# Designing an antibody Fv against a Burkholderiales acyl carrier protein

Target, acyl carrier protein: MSNKERYDQVFEKCFSVQPGVLDEKFVYNCIPAWDSVGHMGLIAALEEEFDIMMDTEDIIEFGSYTVGIEKLKKYGVDISA

Starting Fv, with heavy (HC) and light (LC) chains each numbered sequentially: VH: QVQLVQSGAEVKKPGSSVKVSCKASGGTFRIVPVSWVRQAPGQGLEWMGWILLRLGETNYAQKFQGRVIITADESSNTAYMELNSLKSEDTAVYYCAKAVRIEVESGGYSEYESAIIWGQGTMVTVSS VL: DIVLTQTPLSLPVSLGDQASISCRSSQSVDPSKPFDEFHWYLQKPGQSPKLLIYKISNRYSGVPDRFSGSGSGTDFTLKISRVEAEDLGVYFCSQIYGLGPETFGAGTKLELK

Computed backbone of the complex, before any changes:
């Protein structure tokens, strides 16, 4: 599976959403499940999927699906490829 | 239902230490902060600090830096707050608090979001 | 350092009155950012604080619809449309920013005249 497929599946599983909603409009708090607790669940799932440990600043600044793609580059995970 | 159950009331002498426990009956423990807040008699709420196990981090209010130690044991879902060098001004009810998931009606998304719950409180009395 | 200023600190009422409590923050709340949150709590005598309104305007489960929260930026209001005896106690606003300290207002005591 591509890194994008892996990334998308984490979001889909964490928030029980369909693939078509994952775009620049999918942001923190856009659904009830993506609140502070759901956020930490998402981060933990991404860390497990890609075998990384995100810094506190990056966790706080992970405000959207698209911002997350940029953040993962710091950790050697290229979603765009 | 997630509950936070704290250890019983304590009477301490000045200069001693106290360690209060806070056991969660469920919910996400490792990835959600556990906070400690105290309330002196007739006074407001005073945040003391939190622990977040996922980050390996603690954060303490400046007033308590050097006197407070917050720890947690993930295997028992228990957090601890230890306050050293007790003074009479430390007489208060000590609370733990954490976010938990609640059921939420939704239109095709996840059916939960978080809420913040508090333990029942632990009275610590510091007197000679 | 966030400062929350609650007014009034004491609010004497008769049962059936409308009540309004204000909380002003030294730092704007942006609920679109993770860990940037504003809540209201009620503490009844002899009890721990209980969540009343979360994320500015959402009533927690079991909270009657006579309670409403509103506001944006730095200015927030809790209203009770018709005070009942069970509403008496101390109301606290709170703010969380990042993974830093949680700040509480000084509290507003809702009490009978």
């Amino acid at each position: 599976m591509s890194n994008k497929e892996r990334y998308d599946q984490v979001f889909e599983k964490c928030f029980s959403v369909q693939p078509g909603v994952l775009d620049e409009k999918f942001v923190y708090n856009c659904i009830p499940a993506w609140d502070s607790v759901g956020h930490m669940g998402l981060i933990a799932a991404l860390e497990e999927e890609f075998d990384i440990m995100m810094d506190t600043e990056d966790i706080i600044e992970f405000g959207s699906y698209t911002v997350g793609i940029e953040k993962l580059k710091k950790y050697g995970v290229d979603i765009s490829a | 239902q997630v509950q936070l159950v704290q250890s019983g009331a304590e009477v301490k002498k000045p200069g001693s230490s106290v360690k209060v426990s806070c056991k969660a009956s469920g919910g996400t423990f490792r990835i959600v902060p556990v906070s400690w807040v105290r309330q002196a008699p007739g006074q407001g709420l005073e945040w003391m600090g939190w622990i977040l196990l996922r980050l390996g981090e603690t954060n303490y209010a400046q007033k308590f830096q050097g006197r407070v130690i917050i720890t947690a044991d993930e295997s028992s879902n228990t957090a601890y707050m230890e306050l050293n060098s007790l003074k009479s001004e430390d007489t208060a009810v000590y609370y733990c608090a954490k976010a938990v998931r609640i059921e939420v009606e939704s239109g095709g998304y996840s059916e939960y979001e978080s809420a913040i719950i508090w333990g029942q409180g632990t009275m610590v009395t510091v007197s000679s | 350092d966030i400062v929350l200023t609650q007014t009034p600190l004491s609010l004497p009422v008769s049962l059936g009155d409308q009540a309004s409590i204000s909380c002003r923050s030294s730092q704007s709340v942006d609920p679109s950012k993770p860990f940037d949150e504003f809540h209201w709590y009620l503490q009844k005598p002899g009890q721990s604080p209980k969540l009343l309104i979360y994320k500015i305007s959402n009533r927690y489960s079991g909270v009657p619809d006579r309670f409403s929260g509103s506001g944006s930026g730095t200015d927030f209001t809790l209203k009770i449309s018709r005070v009942e005896a069970e509403d008496l106690g101390v109301y606290f606003c709170s703010q969380i920013y990042g993974l830093g300290p949680e700040t509480f207002g000084a509290g507003t005591k809702l009490e009978l005249k």

Every structure described here, and every gain, loss or tie, was estimated by computation rather than measured.

## Design 1

Changing E to T at HC position 113 was predicted to destabilize the complex greatly relative to the starting Fv, the first template. The glutamate had rested against target P32, near the like charge of target D35. Threonine removed that repulsion, kept the proline contact and added a hydrogen bond to its backbone, so the contacts did not explain the loss.

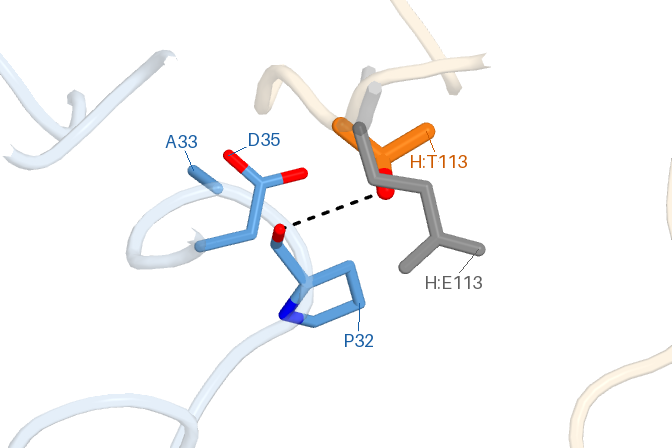
E to T at HC position 113 beside target P32, A33 and D35, with the old side chain gray, the new one orange and target residues blue. The close-ups each come from a single predicted structure, whose polar contacts are dashed; only those that persist from model to model count as bonds in the text.

## Design 2

R to V at HC position 101 and S to N at HC position 114 came out about level in the prediction, and neither was kept. Valine preserved the contact with target V37, while asparagine lost serine's hydrogen bonds to target D35. New contacts elsewhere, HC S106 with target K13 and HC E111 with target V37, may have compensated.

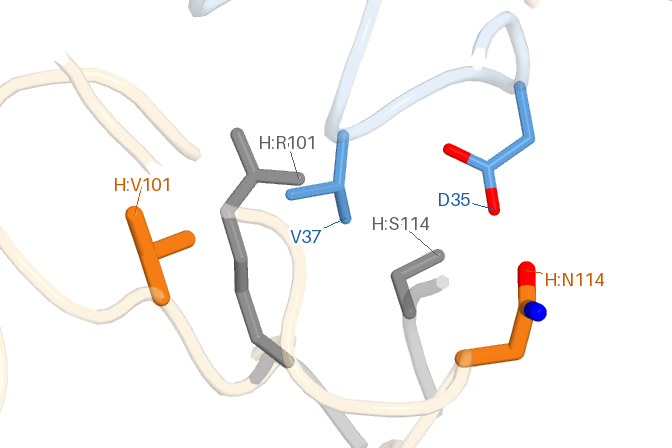
R to V at HC position 101 and S to N at HC position 114 near target D35 and V37, with the old binder superimposed on the new pose.

## Design 3

Pairing S to N at HC position 114 with L to I at LC position 99 left the design behind the template in the prediction. Asparagine touched target D35 without hydrogen bonding to it. Isoleucine still met target I60, but LC F35 no longer did. Either loss could have contributed.

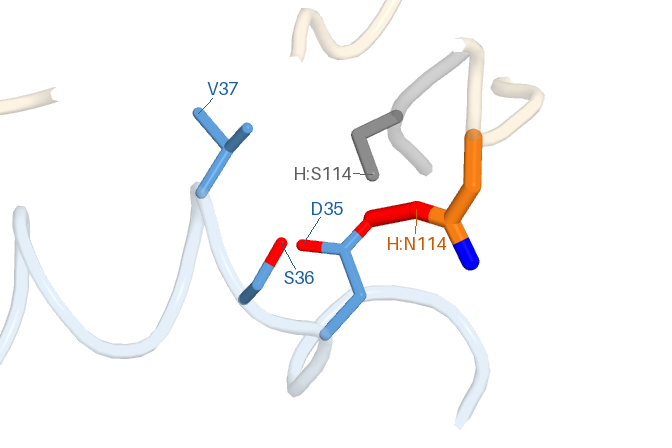
S to N at HC position 114, with target D35, S36 and V37.

## Design 4

R to K at HC position 54 and S to M at LC position 32 were together predicted to stabilize the complex, and this design became the template. Lysine kept the salt bridge to target E47, trading a hydrogen bond to the target M54 backbone for packing against target M40 and A44. On the LC, serine had only grazed target Y28, whereas methionine lay against target N29; nearby LC P34 also gained target G63. Better packing plausibly helped, though neither change was tested alone.

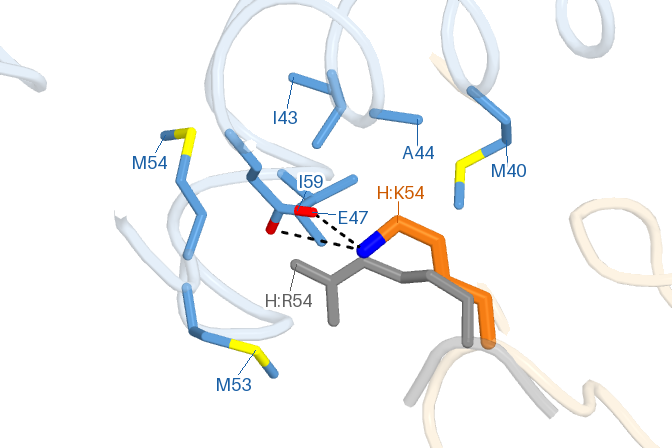
R to K at HC position 54, with target residues including M40, A44, E47 and M54.

## Design 5

With R to W at HC position 101 and K to W at LC position 33, the design came out far behind in the prediction. The HC tryptophan covered target V37 and G38 but lost arginine's hydrogen bond to the target A33 backbone. The LC tryptophan met target E61, replacing a lysine that had made little contact. Bulky rings may have suited these partly polar surroundings poorly.

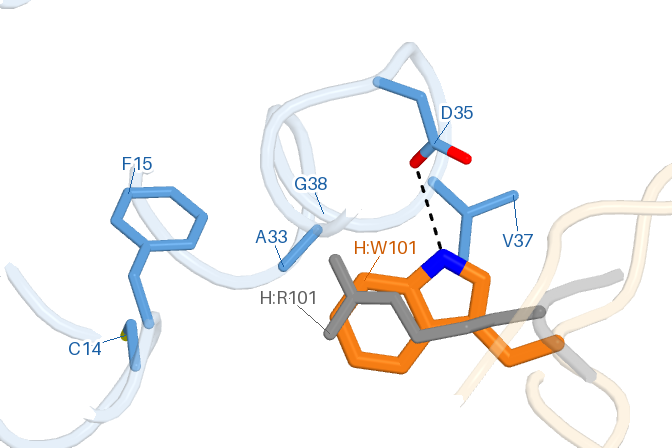
R to W at HC position 101, with target residues including A33, D35, V37 and G38.

## Design 6

Three LC changes, M to G at position 32, K to I at position 55 and L to I at position 99, were predicted to destabilize the complex. Target N29 lost both the methionine's packing and the lysine's hydrogen bond, which LC I55 could not supply despite touching it. LC I99 stayed on target I60, while HC K54 lost target A44. Poorer engagement of target N29 was one plausible cause.

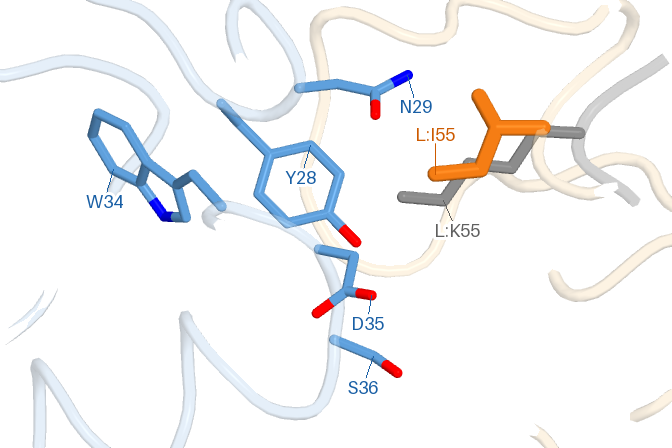
K to I at LC position 55, with target residues including Y28, N29 and D35.

## Design 7

R to Q at HC position 101 came out ahead in the prediction and joined the template. Like arginine, glutamine hydrogen bonded to the target A33 backbone and touched target V37. It also packed against target D35 and hydrogen bonded to it. The shorter, neutral amide apparently fitted better than a positive charge, even beside an aspartate.

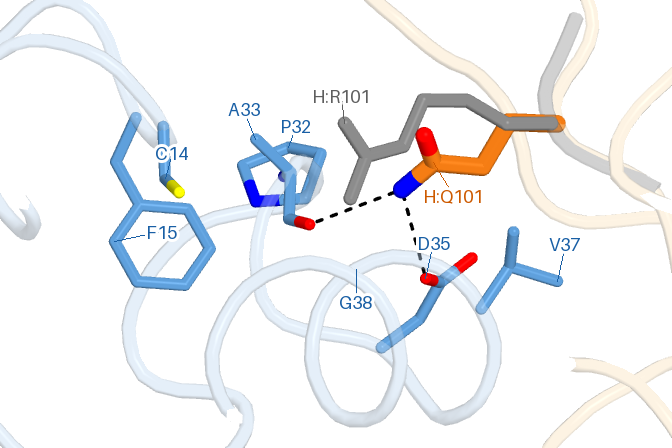
R to Q at HC position 101, with target residues including A33, D35 and V37.

## Design 8

P to K at LC position 34 was predicted to destabilize the complex severely. Proline had nestled against target Y28, H39 and G63. Lysine kept the first two and hydrogen bonded to the backbone of target I60 and F62, but lost the glycine contact, and LC F35 lost target H39. Proline's rigid ring may have held the loop in a shape worth more than the added bonds.

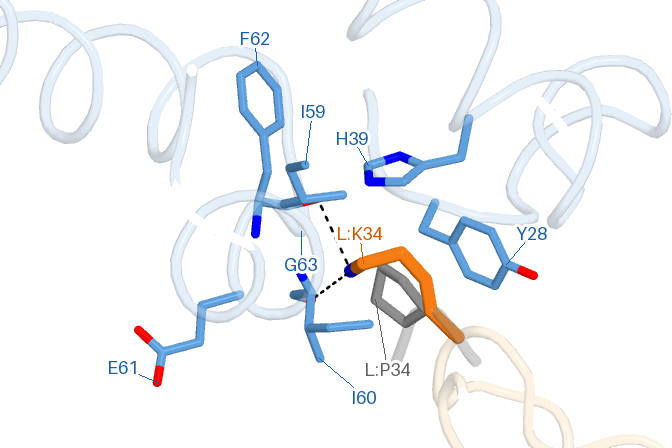
P to K at LC position 34, with target residues including Y28, H39, I60 and F62.

## Design 9

P to I at LC position 34 came out behind in the prediction. Isoleucine touched target Y28, S36, H39 and I60, and LC Y54 gained a hydrogen bond to target D35. However, the contact with target G63 again disappeared, as did that between LC F35 and target H39. Two chemically different replacements sharing these losses suggested that proline's shape mattered.

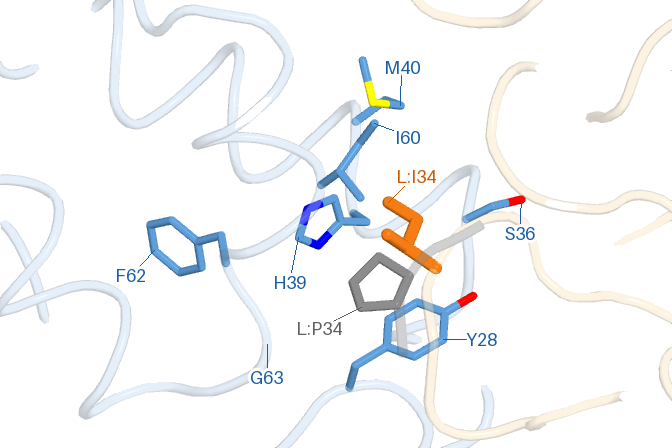
P to I at LC position 34, with target residues including Y28, S36, H39 and I60.

## Design 10

This design combined T to S at HC position 28, S to A at HC position 114 and E to D at LC position 37, and it fell far behind in the prediction. Alanine lacked the hydroxyl that had bonded to target D35, and HC Q101 stopped packing against that aspartate. The other two positions had made only marginal contact in the template, making the lost hydroxyl the likeliest, though unproven, cause.

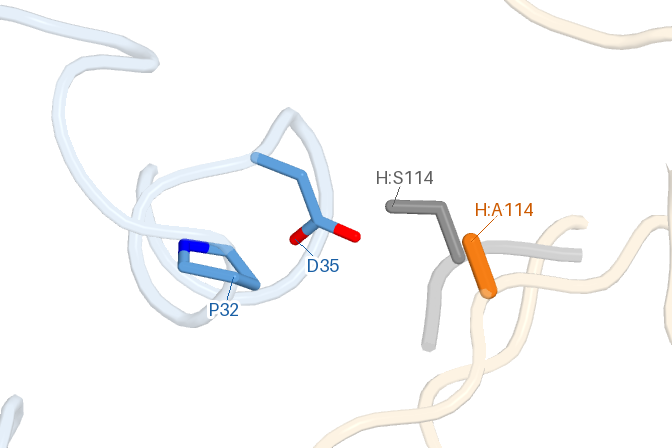
S to A at HC position 114, with target P32 and D35.

## Design 11

V to I at HC position 32, A to F at HC position 99 and P to I at LC position 34 were predicted to destabilize the complex greatly. HC position 32 lost its contact with target V37, which the phenylalanine now touched, and LC I34 exchanged target G63 for F62. Despite some gains elsewhere, HC Q101 lost its hold on target D35, and HC K54 lost target M40. The proline replacement had been unfavorable alone; the HC changes probably deepened the loss.

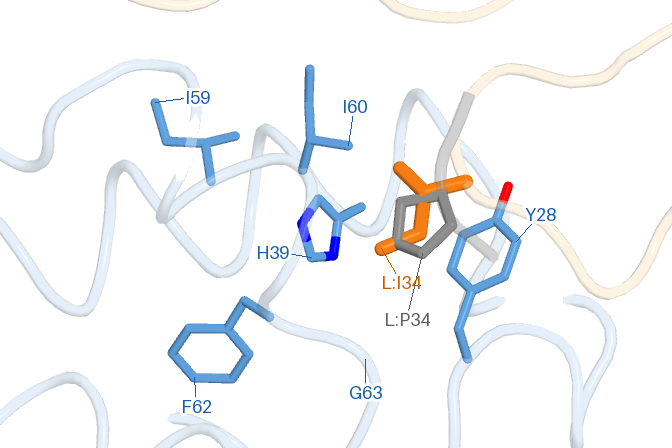
P to I at LC position 34, with target residues including Y28, H39, F62 and G63.

## Design 12

I to S at HC position 31, together with P to K at LC position 31, came out far behind in the prediction. Small, polar serine scarcely reached target M40, where isoleucine had supplied hydrophobic packing. The lysine retained the backbone hydrogen bond to target N29, but neighboring LC M32 lost contact with that residue. Lost packing on either chain could have been responsible.

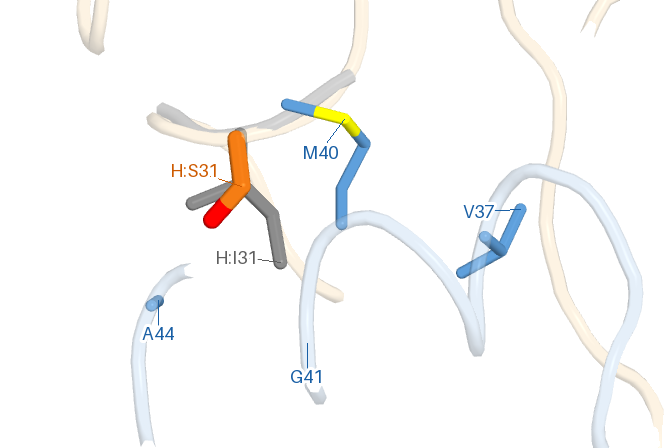
I to S at HC position 31, with target V37, M40, G41 and A44.

## Design 13

A to H at HC position 99, Y to L at HC position 112 and P to I at LC position 31 were predicted to stabilize the complex, and all three entered the template. Their own contacts were unchanged: histidine only brushed target S36 and V37, leucine lay against target A33, and isoleucine's backbone bonded to target N29. LC F35 newly reached target I59, hinting at a subtle adjustment of fit that could not be assigned to any one change.

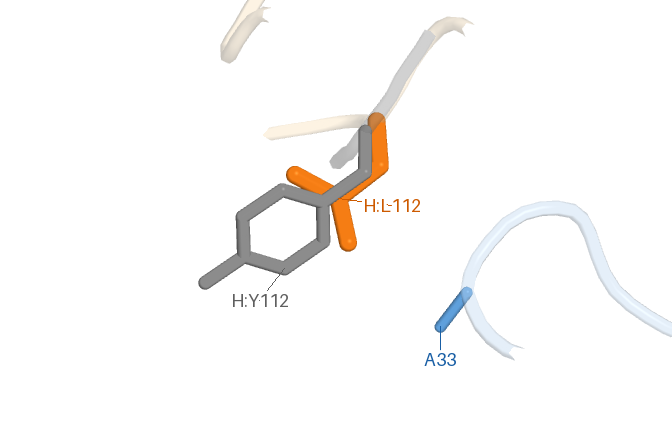
Y to L at HC position 112, with target A33.

## Design 14

V to N at HC position 32, L to Y at HC position 55 and G to E at LC position 98 left predicted stability essentially unchanged, so the template stood. Tyrosine exchanged target T56 for target M40, E47, M53 and I59, hydrogen bonding to E47, and LC E98 reached target I60. Meanwhile, asparagine loosened the contact with target V37, and HC K54 traded target M40 and A44 for M53. Gains and losses may have cancelled.

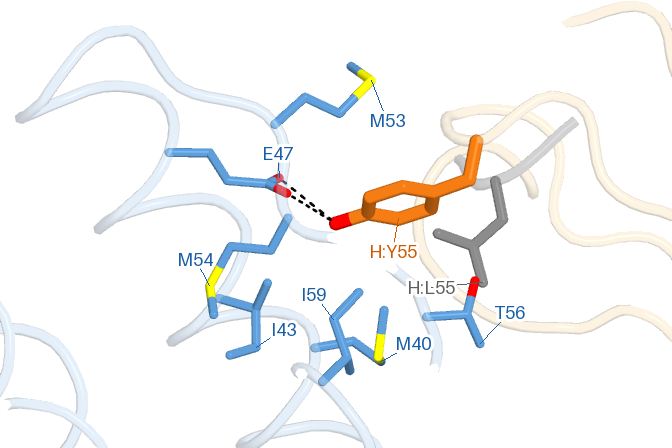
L to Y at HC position 55, with target residues including M40, E47, M53 and I59.

## Design 15

F to I at LC position 35 was predicted to destabilize the complex sharply. Phenylalanine had spanned target S36, H39, M40, I59 and I60, whereas isoleucine held only M40. New contacts elsewhere, including a hydrogen bond from HC H99 to target S36, did not compensate. The smaller, branched side chain seemed unable to bridge this helical surface as the ring had.

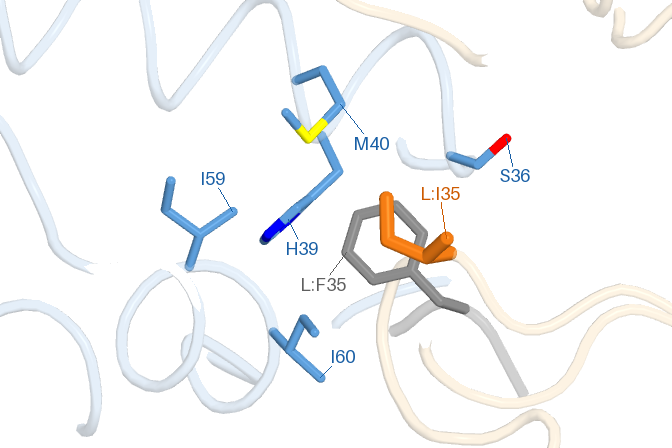
F to I at LC position 35, with target S36, H39, M40, I59 and I60.

## What the target wanted from a binder

Design 13 was the best overall, far ahead of the starting Fv in the prediction. It carried HC K54, H99, Q101 and L112, plus LC I31 and M32.

Final sequence: VH: QVQLVQSGAEVKKPGSSVKVSCKASGGTFRIVPVSWVRQAPGQGLEWMGWILLKLGETNYAQKFQGRVIITADESSNTAYMELNSLKSEDTAVYYCAKHVQIEVESGGYSELESAIIWGQGTMVTVSS VL: DIVLTQTPLSLPVSLGDQASISCRSSQSVDIMKPFDEFHWYLQKPGQSPKLLIYKISNRYSGVPDRFSGSGSGTDFTLKISRVEAEDLGVYFCSQIYGLGPETFGAGTKLELK

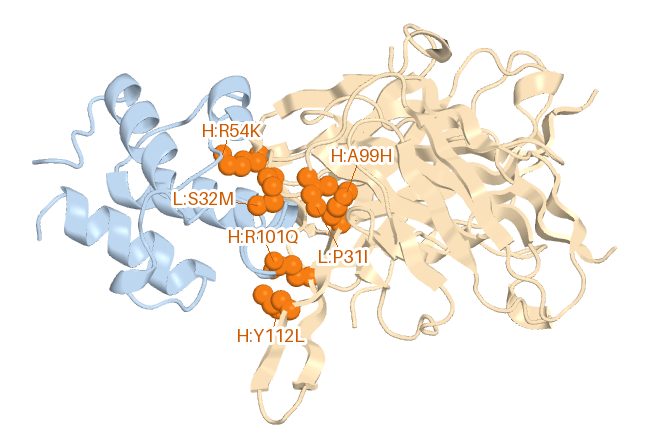
The final complex, with the target pale blue, the binder pale orange and side chains that differ from the start as orange spheres.

The predictions favored an aromatic ring at LC position 35, spanning target H39, M40, I59 and I60, with proline beside it at LC position 34. They also favored glutamine at HC position 101, bonding to target A33 and D35. Single changes supported each of these preferences.

Combined changes gave more tentative support to serine at HC position 114 for target D35, a hydrophobic side chain at HC position 31 for target M40, and lysine at HC position 54 for target E47. Around target N29, they pointed to methionine at LC position 32 and a hydrogen bond donor at LC position 55.

The predictions disfavored replacing LC P34, shrinking LC F35, and placing tryptophans together at HC position 101 and LC position 33. Designs that gave up hydrogen bonds to target D35 or N29 usually came out behind, even when they gained contacts elsewhere.